# Reshaping a nanobody paratope against an aromatic strand

The target was UPF0125 protein DEO98_04195 from Legionellales, and the binder was a nanobody. The surface it covered was built largely from β-strands, with tyrosines, a phenylalanine and an isoleucine offering greasy and aromatic area. Lysine and glutamate side chains added charge, and nearby loops and helical residues framed the patch. Such a surface can reward shape, polarity and charge together. Every structure and every binding effect described here was computed; none was measured in a laboratory.

Target sequence: MHFVCALRNSMVKIEIAYVAQNQAYFYQILELPVNTTVEQALELSDIYCNFPETKTLTVGIFAKAVSRTQLLVTGDRIELYRPLTLNPKDRRKLLSKSSKKA

Starting nanobody sequence: EVQLVESGGGLVQPGGSLRLSCAASGRTFRIYAVGWFRQAPGQEREFVALISSFRDRTDYSDSAKGRFTISRDNAKNTVYLQMNSLKPEDTGVYFCAALTRGTGYFAYWGQGTQVTVSS

Folding the sequences together gives this model.
């Protein structure tokens, strides 16, 4: 039935994953309408309620930072990246590399 | 309606290895992901590893990466955690847990198996 195929093509299926500082783990699979953005998916998920610190974290898909306005496709895994919690020496080194690229 | 039983824990020396098993029974077709978590006395339970039926993806905590491997045998409805290069800080009760229905939390938990890494 073409009708069933069209309905399935109107949705995307994605994952959200996050490891909190206290090592709690958030994992959720969502099925959402096409044209849903990363931010919209996070708002519709349980993540902001359970881990409000994630509202300002860098987000990525496939280990690459992405805009929260990026549209999702089926198979996308949204990841939330905590700032690095390194000793001052390692943090300084990492921040230096970031500054060069900015 | 999903039951999980862990096994394979024990006492091991630092640098040693253990293989944990998580056997699932009941309505196992509902399981979308199985995770391993651990809890040391006085600490919150922490994530160790996950294996998902969604594109067969795995995920690891920072402490597990490079040392632990999660795998699944669908014929036996069993998930394994191979733990190598064990350290005293890996000591704790290890739980497997199952995610069903695509929510952000694991509804089914095993009773746990003790892992002790003595220095």
């Amino acid at each position: 039935m073409h009708f069933v195929c069209a309905l399935r093509n109107s949705m995307v299926k994605i994952e959200i994953a996050y490891v909190a500082q206290n090592q709690a783990y958030f994992y959720q699979i969502l099925e959402l309408p096409v044209n849903t953005t990363v931010e919209q998916a996070l708002e519709l998920s349980d993540i902001y309620c359970n881990f409000p610190e994630t509202k300002t974290l860098t987000v990525g898909i496939f280990a690459k930072a992405v805009s929260r306005t990026q549209l999702l496709v089926t198979g996308d895994r949204i990841e939330l990246y905590r700032p690095l919690t390194l000793n001052p020496k390692d943090r300084r080194k990492l921040l230096s590399k970031s500054s060069k690229k900015a | 309606e999903v039951q999980l039983v862990e096994s394979g824990g024990g006492l091991v020396q630092p640098g040693g290895s253990l293989r944990l098993s998580c056997a699932a029974s009941g309505r196992t077709f509902r399981i979308y992901a199985v995770g391993w978590f651990r809890q040391a006395p006085g600490q919150e339970r922490e994530f160790v590893a996950l294996i998902s039926s969604f594109r067969d993806r795995t995920d690891y905590s920072d402490s597990a990466k490079g040392r632990f491997t999660i795998s699944r045998d669908n014929a036996k409805n069993t998930v394994y955690l191979q733990m190598n290069s064990l350290k005293p800080e890996d000591t704790g009760v290890y739980f497997c847990a199952a995610l069903t229905r695509g929510t952000g939390y694991f509804a089914y938990w095993g009773q746990g198996t003790q892992v002790t890494v003595s220095s």

Residues are numbered sequentially along each chain, not by an antibody scheme. The starting nanobody was the first reference. Its modelled placement on the target was not reliable, so its contacts could not be read with any trust.

## Glycine 102 to glutamate

The first substitution was glycine 102 to glutamate, in CDR3 of the binder. It replaced the smallest residue with a longer, negatively charged one. What Gly102 touched beforehand was unknown.

Predicted affinity was lower, so the starting design remained the reference. The mutant's placement was also unreliable, leaving no contacts to explain the drop.

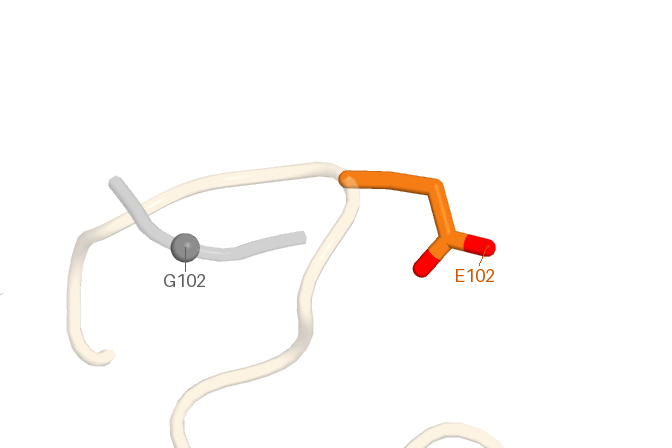
Close-up of glycine 102 to glutamate, old side chain gray and new one orange; target residues are blue in these views, but none is close enough to be drawn here. Only one of the repeated predictions is pictured each time, with dashes for its possible hydrogen bonds; the text goes by what most predictions agree on, which may be fewer bonds.

## Serine 52 to glutamate, arginine 55 to lysine, arginine 57 to asparagine, glycine 102 to valine

This mutant carried three CDR2 substitutions, serine 52 to glutamate, arginine 55 to lysine and arginine 57 to asparagine, plus glycine 102 to valine in CDR3. The old contacts were still unresolved.

Computed binding went down, and the reference did not change. With four substitutions and no dependable pose, the loss could not be assigned to any one of them.

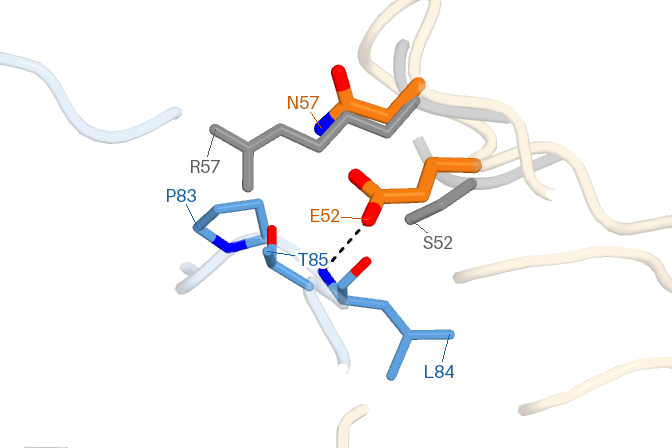
Close-up of arginine 57 to asparagine and serine 52 to glutamate, with target residues Pro83, Leu84 and Thr85.

## Tyrosine 105 to isoleucine

Tyrosine 105, near the end of CDR3, was changed to isoleucine, exchanging a large aromatic side chain for a smaller aliphatic one. The tyrosine's own contacts were not known.

The predicted effect was positive, and this mutant became the reference. Yet Ile105 made no lasting contact with the target. Any benefit may have been indirect, perhaps through the loop's own packing, but the contacts did not show it.

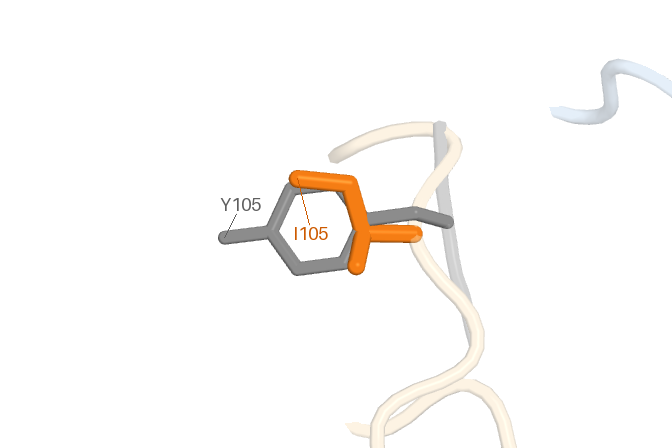
Close-up of tyrosine 105 to isoleucine, with no target residue close enough to be drawn.

## Threonine 103 to phenylalanine

In the new reference, CDR3 residue Thr103 lightly brushed the target's Gln28 and Asp46. The substitution was threonine 103 to phenylalanine, a far bulkier aromatic group.

Predicted affinity was much lower, and the reference stood. No trustworthy pose remained. The added bulk may have been hard to fit in a spot where threonine touched so lightly.

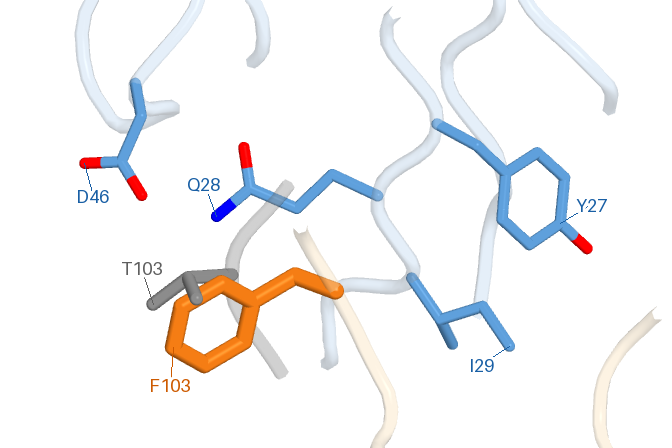
Close-up of threonine 103 to phenylalanine, with target residues Tyr27, Gln28, Ile29 and Asp46.

## Tyrosine 32 to serine, serine 52 to aspartate, phenylalanine 54 to tyrosine, glycine 104 to alanine

Four binder positions changed together. Tyr32 in CDR1, which grazed the target's Ile29, became serine. In CDR2, Ser52, which hydrogen-bonded to Tyr27 and sat against it, became aspartate, while Phe54, nestled against Lys13, Glu15 and Gly75, became tyrosine. In CDR3, Gly104, in slight contact with Phe26, Tyr27, Gln28 and Asp46, became alanine.

Computed binding went down sharply, so none of the four was kept. The pose could no longer be trusted. A new negative charge near Glu15 might have been unwelcome, but the mutant did not separate that effect from the others.

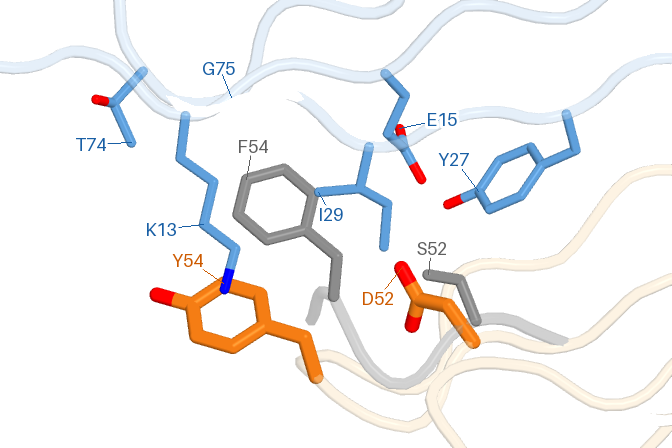
Close-up of phenylalanine 54 to tyrosine and serine 52 to aspartate, laid onto the earlier design's pose, with target residues Lys13, Glu15, Tyr27, Ile29, Thr74 and Gly75.

## Tyrosine 32 to asparagine

Position 32 was then changed alone, from tyrosine to asparagine. The tyrosine had only grazed the target's Ile29.

Predicted affinity was higher, and the mutant became the new reference. Asn32 rested more firmly against Ile29. Its smaller size may have allowed a closer fit there.

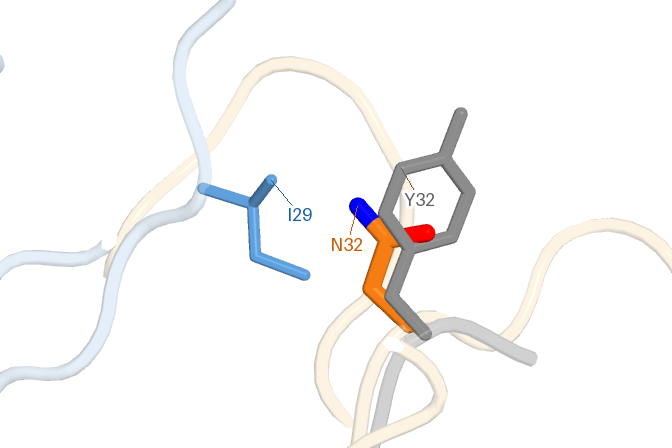
Close-up of tyrosine 32 to asparagine, with target residue Ile29.

## Arginine 55 to alanine

Arg55, in CDR2, made only slight contact with the target's Thr74 and Gly75. Arginine 55 to alanine removed its positive charge and most of its length.

The predicted effect was strongly negative, and the reference kept its arginine. The modelled pose became unreliable. Such light contacts did not account for so large a loss.

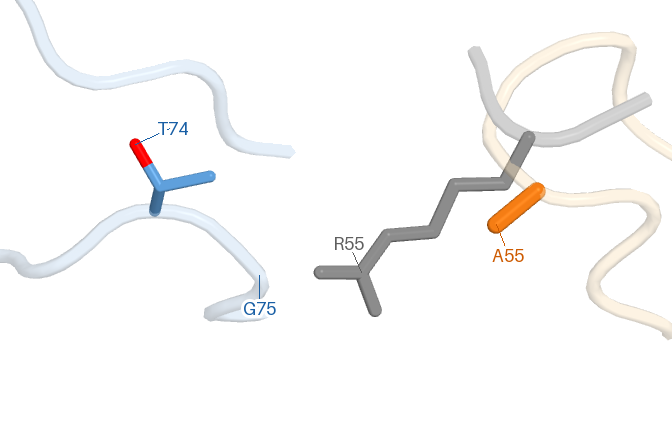
Close-up of arginine 55 to alanine, with target residues Thr74 and Gly75.

## Glycine 104 to proline

Gly104 still lay lightly along the target's Phe26, Tyr27, Gln28 and Asp46. Here it was replaced alone, glycine 104 to proline.

Computed binding went down, and glycine stayed in the reference. Pro104 actually pressed more firmly against Phe26 and Asp46, so extra contact was not enough. The larger, more rigid residue may have cost the loop some of its fit.

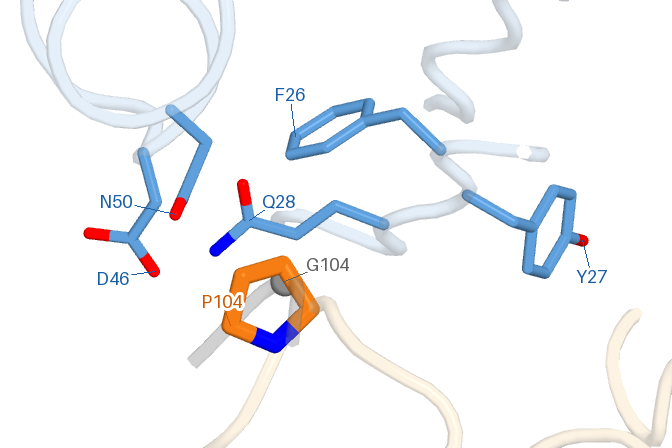
Close-up of glycine 104 to proline, with target residues Phe26, Tyr27, Gln28, Asp46 and Asn50.

## Leucine 99 to isoleucine

Leu99, at the start of CDR3, lay against the target's Tyr27. Leucine 99 to isoleucine kept the side chain nonpolar and the same size, changing only its branching.

Predicted affinity rose, and the isoleucine was carried forward. Ile99 kept the contact with Tyr27, while Gly104 gained a backbone-to-backbone hydrogen bond with that same residue. The altered shape may have let the loop settle slightly differently.

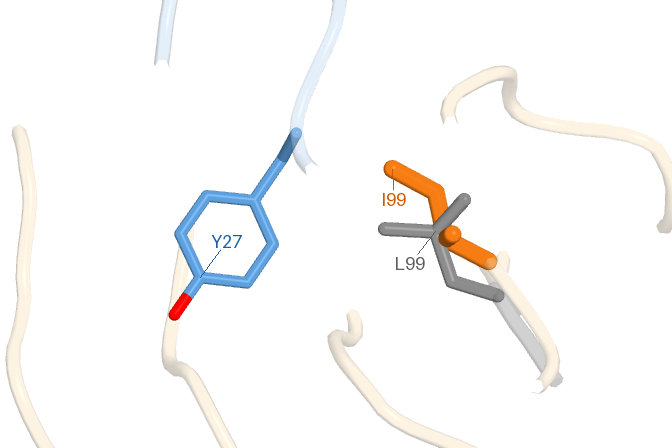
Close-up of leucine 99 to isoleucine, with target residue Tyr27.

## Isoleucine 99 to asparagine

The same position was changed again, from isoleucine to asparagine, putting a polar side chain where a greasy one had covered Tyr27.

The predicted effect was essentially neutral, and the isoleucine reference was retained. Asn99 hydrogen-bonded to the backbone of Tyr27 instead of resting against the residue. One kind of contact seems to have paid for the other.

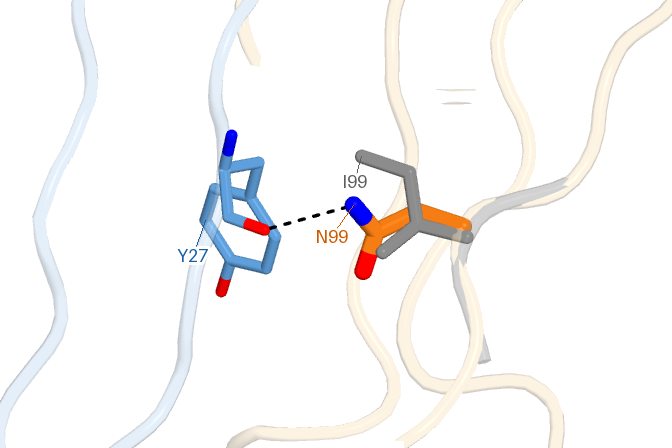
Close-up of isoleucine 99 to asparagine, with target residue Tyr27.

## Asparagine 32 to valine, leucine 50 to threonine, isoleucine 99 to asparagine, arginine 101 to asparagine

This mutant combined asparagine 32 to valine, leucine 50 to threonine, isoleucine 99 to asparagine and arginine 101 to asparagine. Before the change, Asn32 lay against the target's Ile29, Leu50 in CDR2 covered Tyr25 and Tyr27, and Ile99 covered Tyr27. Arg101 in CDR3 had no stable partner.

Computed binding went up, and all four substitutions entered the reference. Val32 now reached both Tyr27 and Ile29. Thr50 hydrogen-bonded to Tyr25 while still lying against it, and the side chains of Asn99 and Asn101 hydrogen-bonded to the backbones of Tyr27 and Ile29. Elsewhere, Ser52 gained a hydrogen bond to Glu15. The added polar contacts may have helped, but the four contributions could not be separated.

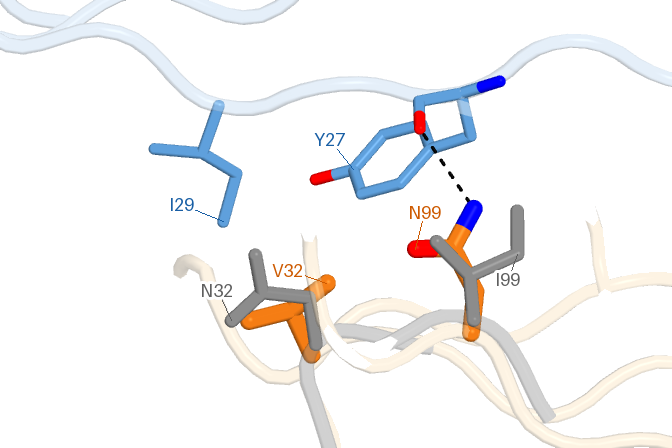
Close-up of asparagine 32 to valine and isoleucine 99 to asparagine, with target residues Tyr27 and Ile29.

## Serine 52 to leucine, phenylalanine 54 to tryptophan, arginine 55 to tyrosine, threonine 103 to aspartate

Ser52 now hydrogen-bonded to the target's Glu15 and Tyr27, Phe54 sat among Lys13, Glu15 and Gly75, and Arg55 skimmed Thr74 and Gly75. The backbone of Thr103 hydrogen-bonded to Asn50. The substitutions were serine 52 to leucine, phenylalanine 54 to tryptophan, arginine 55 to tyrosine and threonine 103 to aspartate.

Predicted affinity fell steeply, leaving the reference as it was. The pose was lost too. Leucine cannot replace serine's side-chain hydrogen bonds, which may have contributed, though no single culprit could be named.

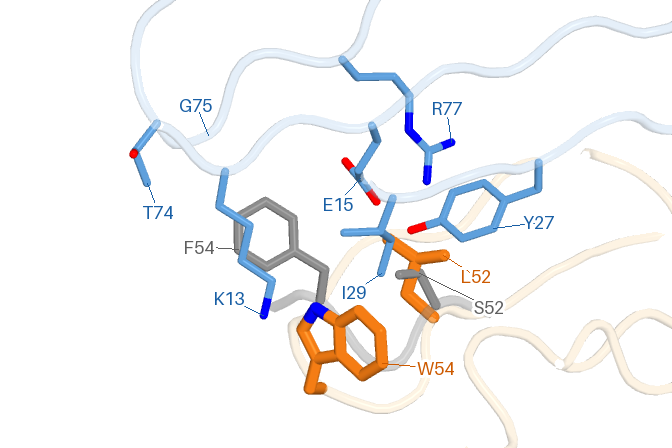
Close-up of phenylalanine 54 to tryptophan and serine 52 to leucine, laid onto the earlier design's pose, with target residues Lys13, Glu15, Tyr27, Ile29, Thr74, Gly75 and Arg77.

## Valine 32 to leucine, arginine 57 to threonine, asparagine 99 to valine, asparagine 101 to methionine

In the reference, Arg57 in CDR2 formed a salt bridge with the target's Glu15, lay against Phe62 and Gly75, and hydrogen-bonded to the backbone of Gly75. It became threonine. Val32, against Tyr27 and Ile29, became leucine. Asn99 and Asn101, bonded to the backbones of Tyr27 and Ile29, became valine and methionine.

The predicted effect was strongly negative, and the reference was unchanged. The binder shifted on the target. Thr57 met Arg77 instead, Val99 covered Tyr27 and Ile29, and Met101 only skimmed Lys13. A new salt bridge from Asp59 to Arg77 did not rescue the mutant. Losing the charge pairing with Glu15 probably hurt, but it was one change among four.

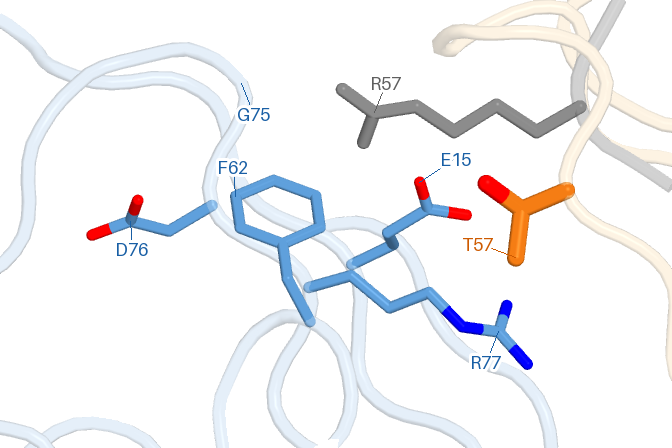
Close-up of arginine 57 to threonine, with target residues Glu15, Phe62, Gly75, Asp76 and Arg77.

## Arginine 55 to alanine, in the newer reference

Arginine 55 to alanine was modelled again, now in the improved background. Arg55 still made only slight contact with the target's Thr74 and Gly75.

Once more, computed binding dropped heavily, and the arginine stayed. Ala55 held no stable contact. Phe54 gained contact with Ile29, while Arg57 lost its packing against Gly75. Arg55 may have helped to organize its neighbors, though these small shifts hardly explained the size of the effect.

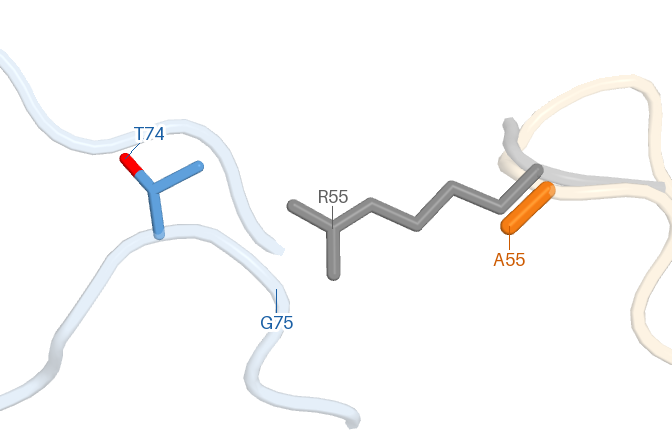
Close-up of arginine 55 to alanine in the newer reference, with target residues Thr74 and Gly75.

## Asparagine 99 to leucine

Asn99, whose side chain hydrogen-bonded to the backbone of the target's Tyr27, was replaced alone by leucine, the residue first found there.

Predicted affinity was much lower, and asparagine was retained. The pose was no longer dependable. Leucine cannot make that side-chain hydrogen bond, but this was at most part of the reason: isoleucine cannot either, and it had matched asparagine in an earlier background.

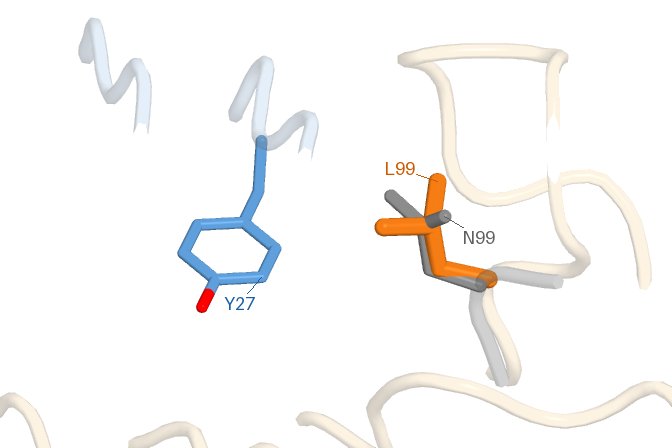
Close-up of asparagine 99 to leucine, with target residue Tyr27.

## Valine 32 to lysine, arginine 57 to aspartate, asparagine 101 to isoleucine, threonine 103 to aspartate

Val32 lay against the target's Tyr27 and Ile29, Arg57 paired with Glu15, Asn101 hydrogen-bonded to the backbone of Ile29, and the backbone of Thr103 bonded to Asn50. The substitutions were valine 32 to lysine, arginine 57 to aspartate, asparagine 101 to isoleucine and threonine 103 to aspartate.

Computed binding went far down, so the reference held, and no reliable pose emerged. Aspartate 57 would have set a negative charge near Glu15, a likely source of repulsion, although the other three substitutions may have mattered as well.

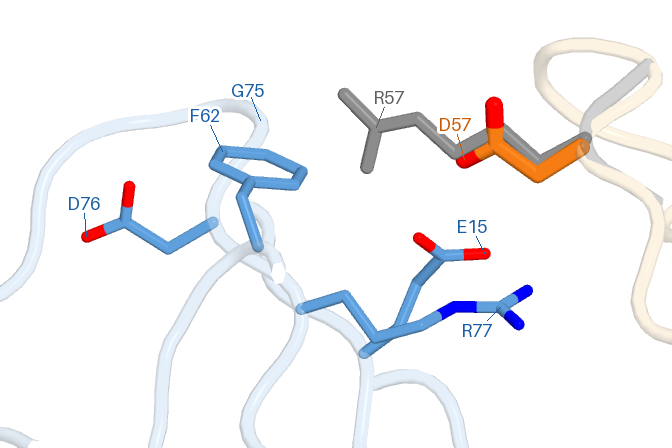
Close-up of arginine 57 to aspartate, laid onto the earlier design's pose, with target residues Glu15, Phe62, Gly75, Asp76 and Arg77.

## Alanine 33 to serine, threonine 50 to tyrosine, arginine 57 to glycine, glycine 104 to proline

Ala33 in CDR1 lay against the target's Tyr27, Thr50 hydrogen-bonded to Tyr25, Arg57 held Glu15, and Gly104 shared a backbone-to-backbone hydrogen bond with Tyr27. They became serine, tyrosine, glycine and proline, respectively.

The predicted effect was strongly negative, and none of the substitutions was adopted. The pose was again unreliable. Glycine at 57 has no charge to pair with Glu15, a plausible part of the loss, but the combination did not isolate it.

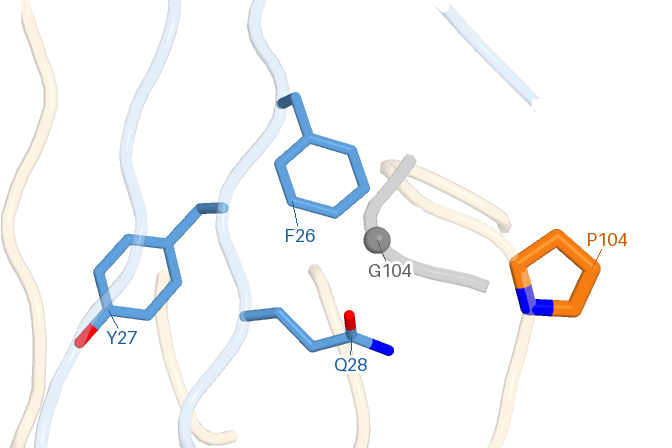
Close-up of glycine 104 to proline, laid onto the earlier design's pose, with target residues Phe26, Tyr27 and Gln28.

## The best design

The overall best was the mutant that brought in Val32, Thr50, Asn99 and Asn101 together, on top of the earlier isoleucine 105. Its predicted affinity was far higher than the starting design's, and its modelled interface was confident.

Best nanobody sequence: EVQLVESGGGLVQPGGSLRLSCAASGRTFRIVAVGWFRQAPGQEREFVATISSFRDRTDYSDSAKGRFTISRDNAKNTVYLQMNSLKPEDTGVYFCAANTNGTGIFAYWGQGTQVTVSS

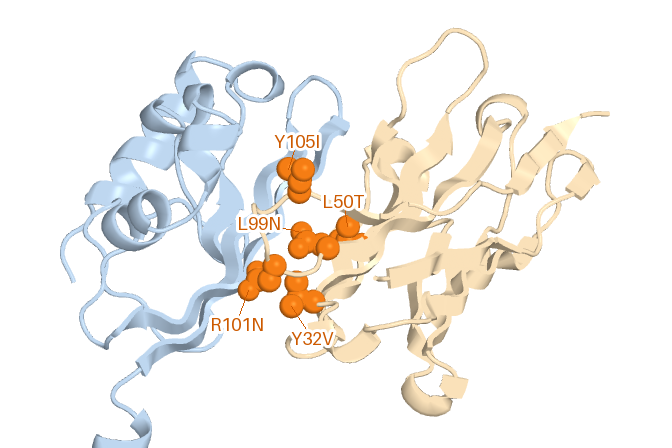
The whole modelled complex, with the target in pale blue, the binder in pale orange, and the side chains that differ from the start as orange spheres.

## What this target wants from a binder

The predictions favored a binder that matched the target's strand with a mixture of small, greasy and polar residues. At position 32, a compact side chain able to rest on Ile29 did well: asparagine improved on tyrosine by itself, and valine, which also reached Tyr27, arrived in a successful combination. Asparagines at 99 and 101 suited the exposed backbones of Tyr27 and Ile29. At 99, isoleucine was also acceptable in one background, whereas leucine fared worse in both direct comparisons. Threonine at 50 offered Tyr25 both a hydrogen bond and a contact surface, though its separate value was not established.

In CDR2, the predictions favored keeping a positive charge at 57, opposite Glu15. Every replacement there accompanied a loss, but always alongside other substitutions. Arg55 deserved the same care for a less obvious reason: alanine alone was strongly disfavored twice, despite the arginine's slight contacts. Ser52 and Phe54 also made good use of the Glu15 and Tyr27 region, and combinations that changed them failed, without proving that either was essential.

The tip of CDR3 was best left small. Glutamate at 102, phenylalanine at 103 and proline at 104 each lowered predicted affinity alone. Isoleucine at 105 helped without touching the target steadily, a reminder that contacts do not tell the whole story. The changes to avoid, then, were bulk at the CDR3 tip, loss of Arg55, and negative charge facing Glu15, the last being a reasonable inference rather than an isolated result.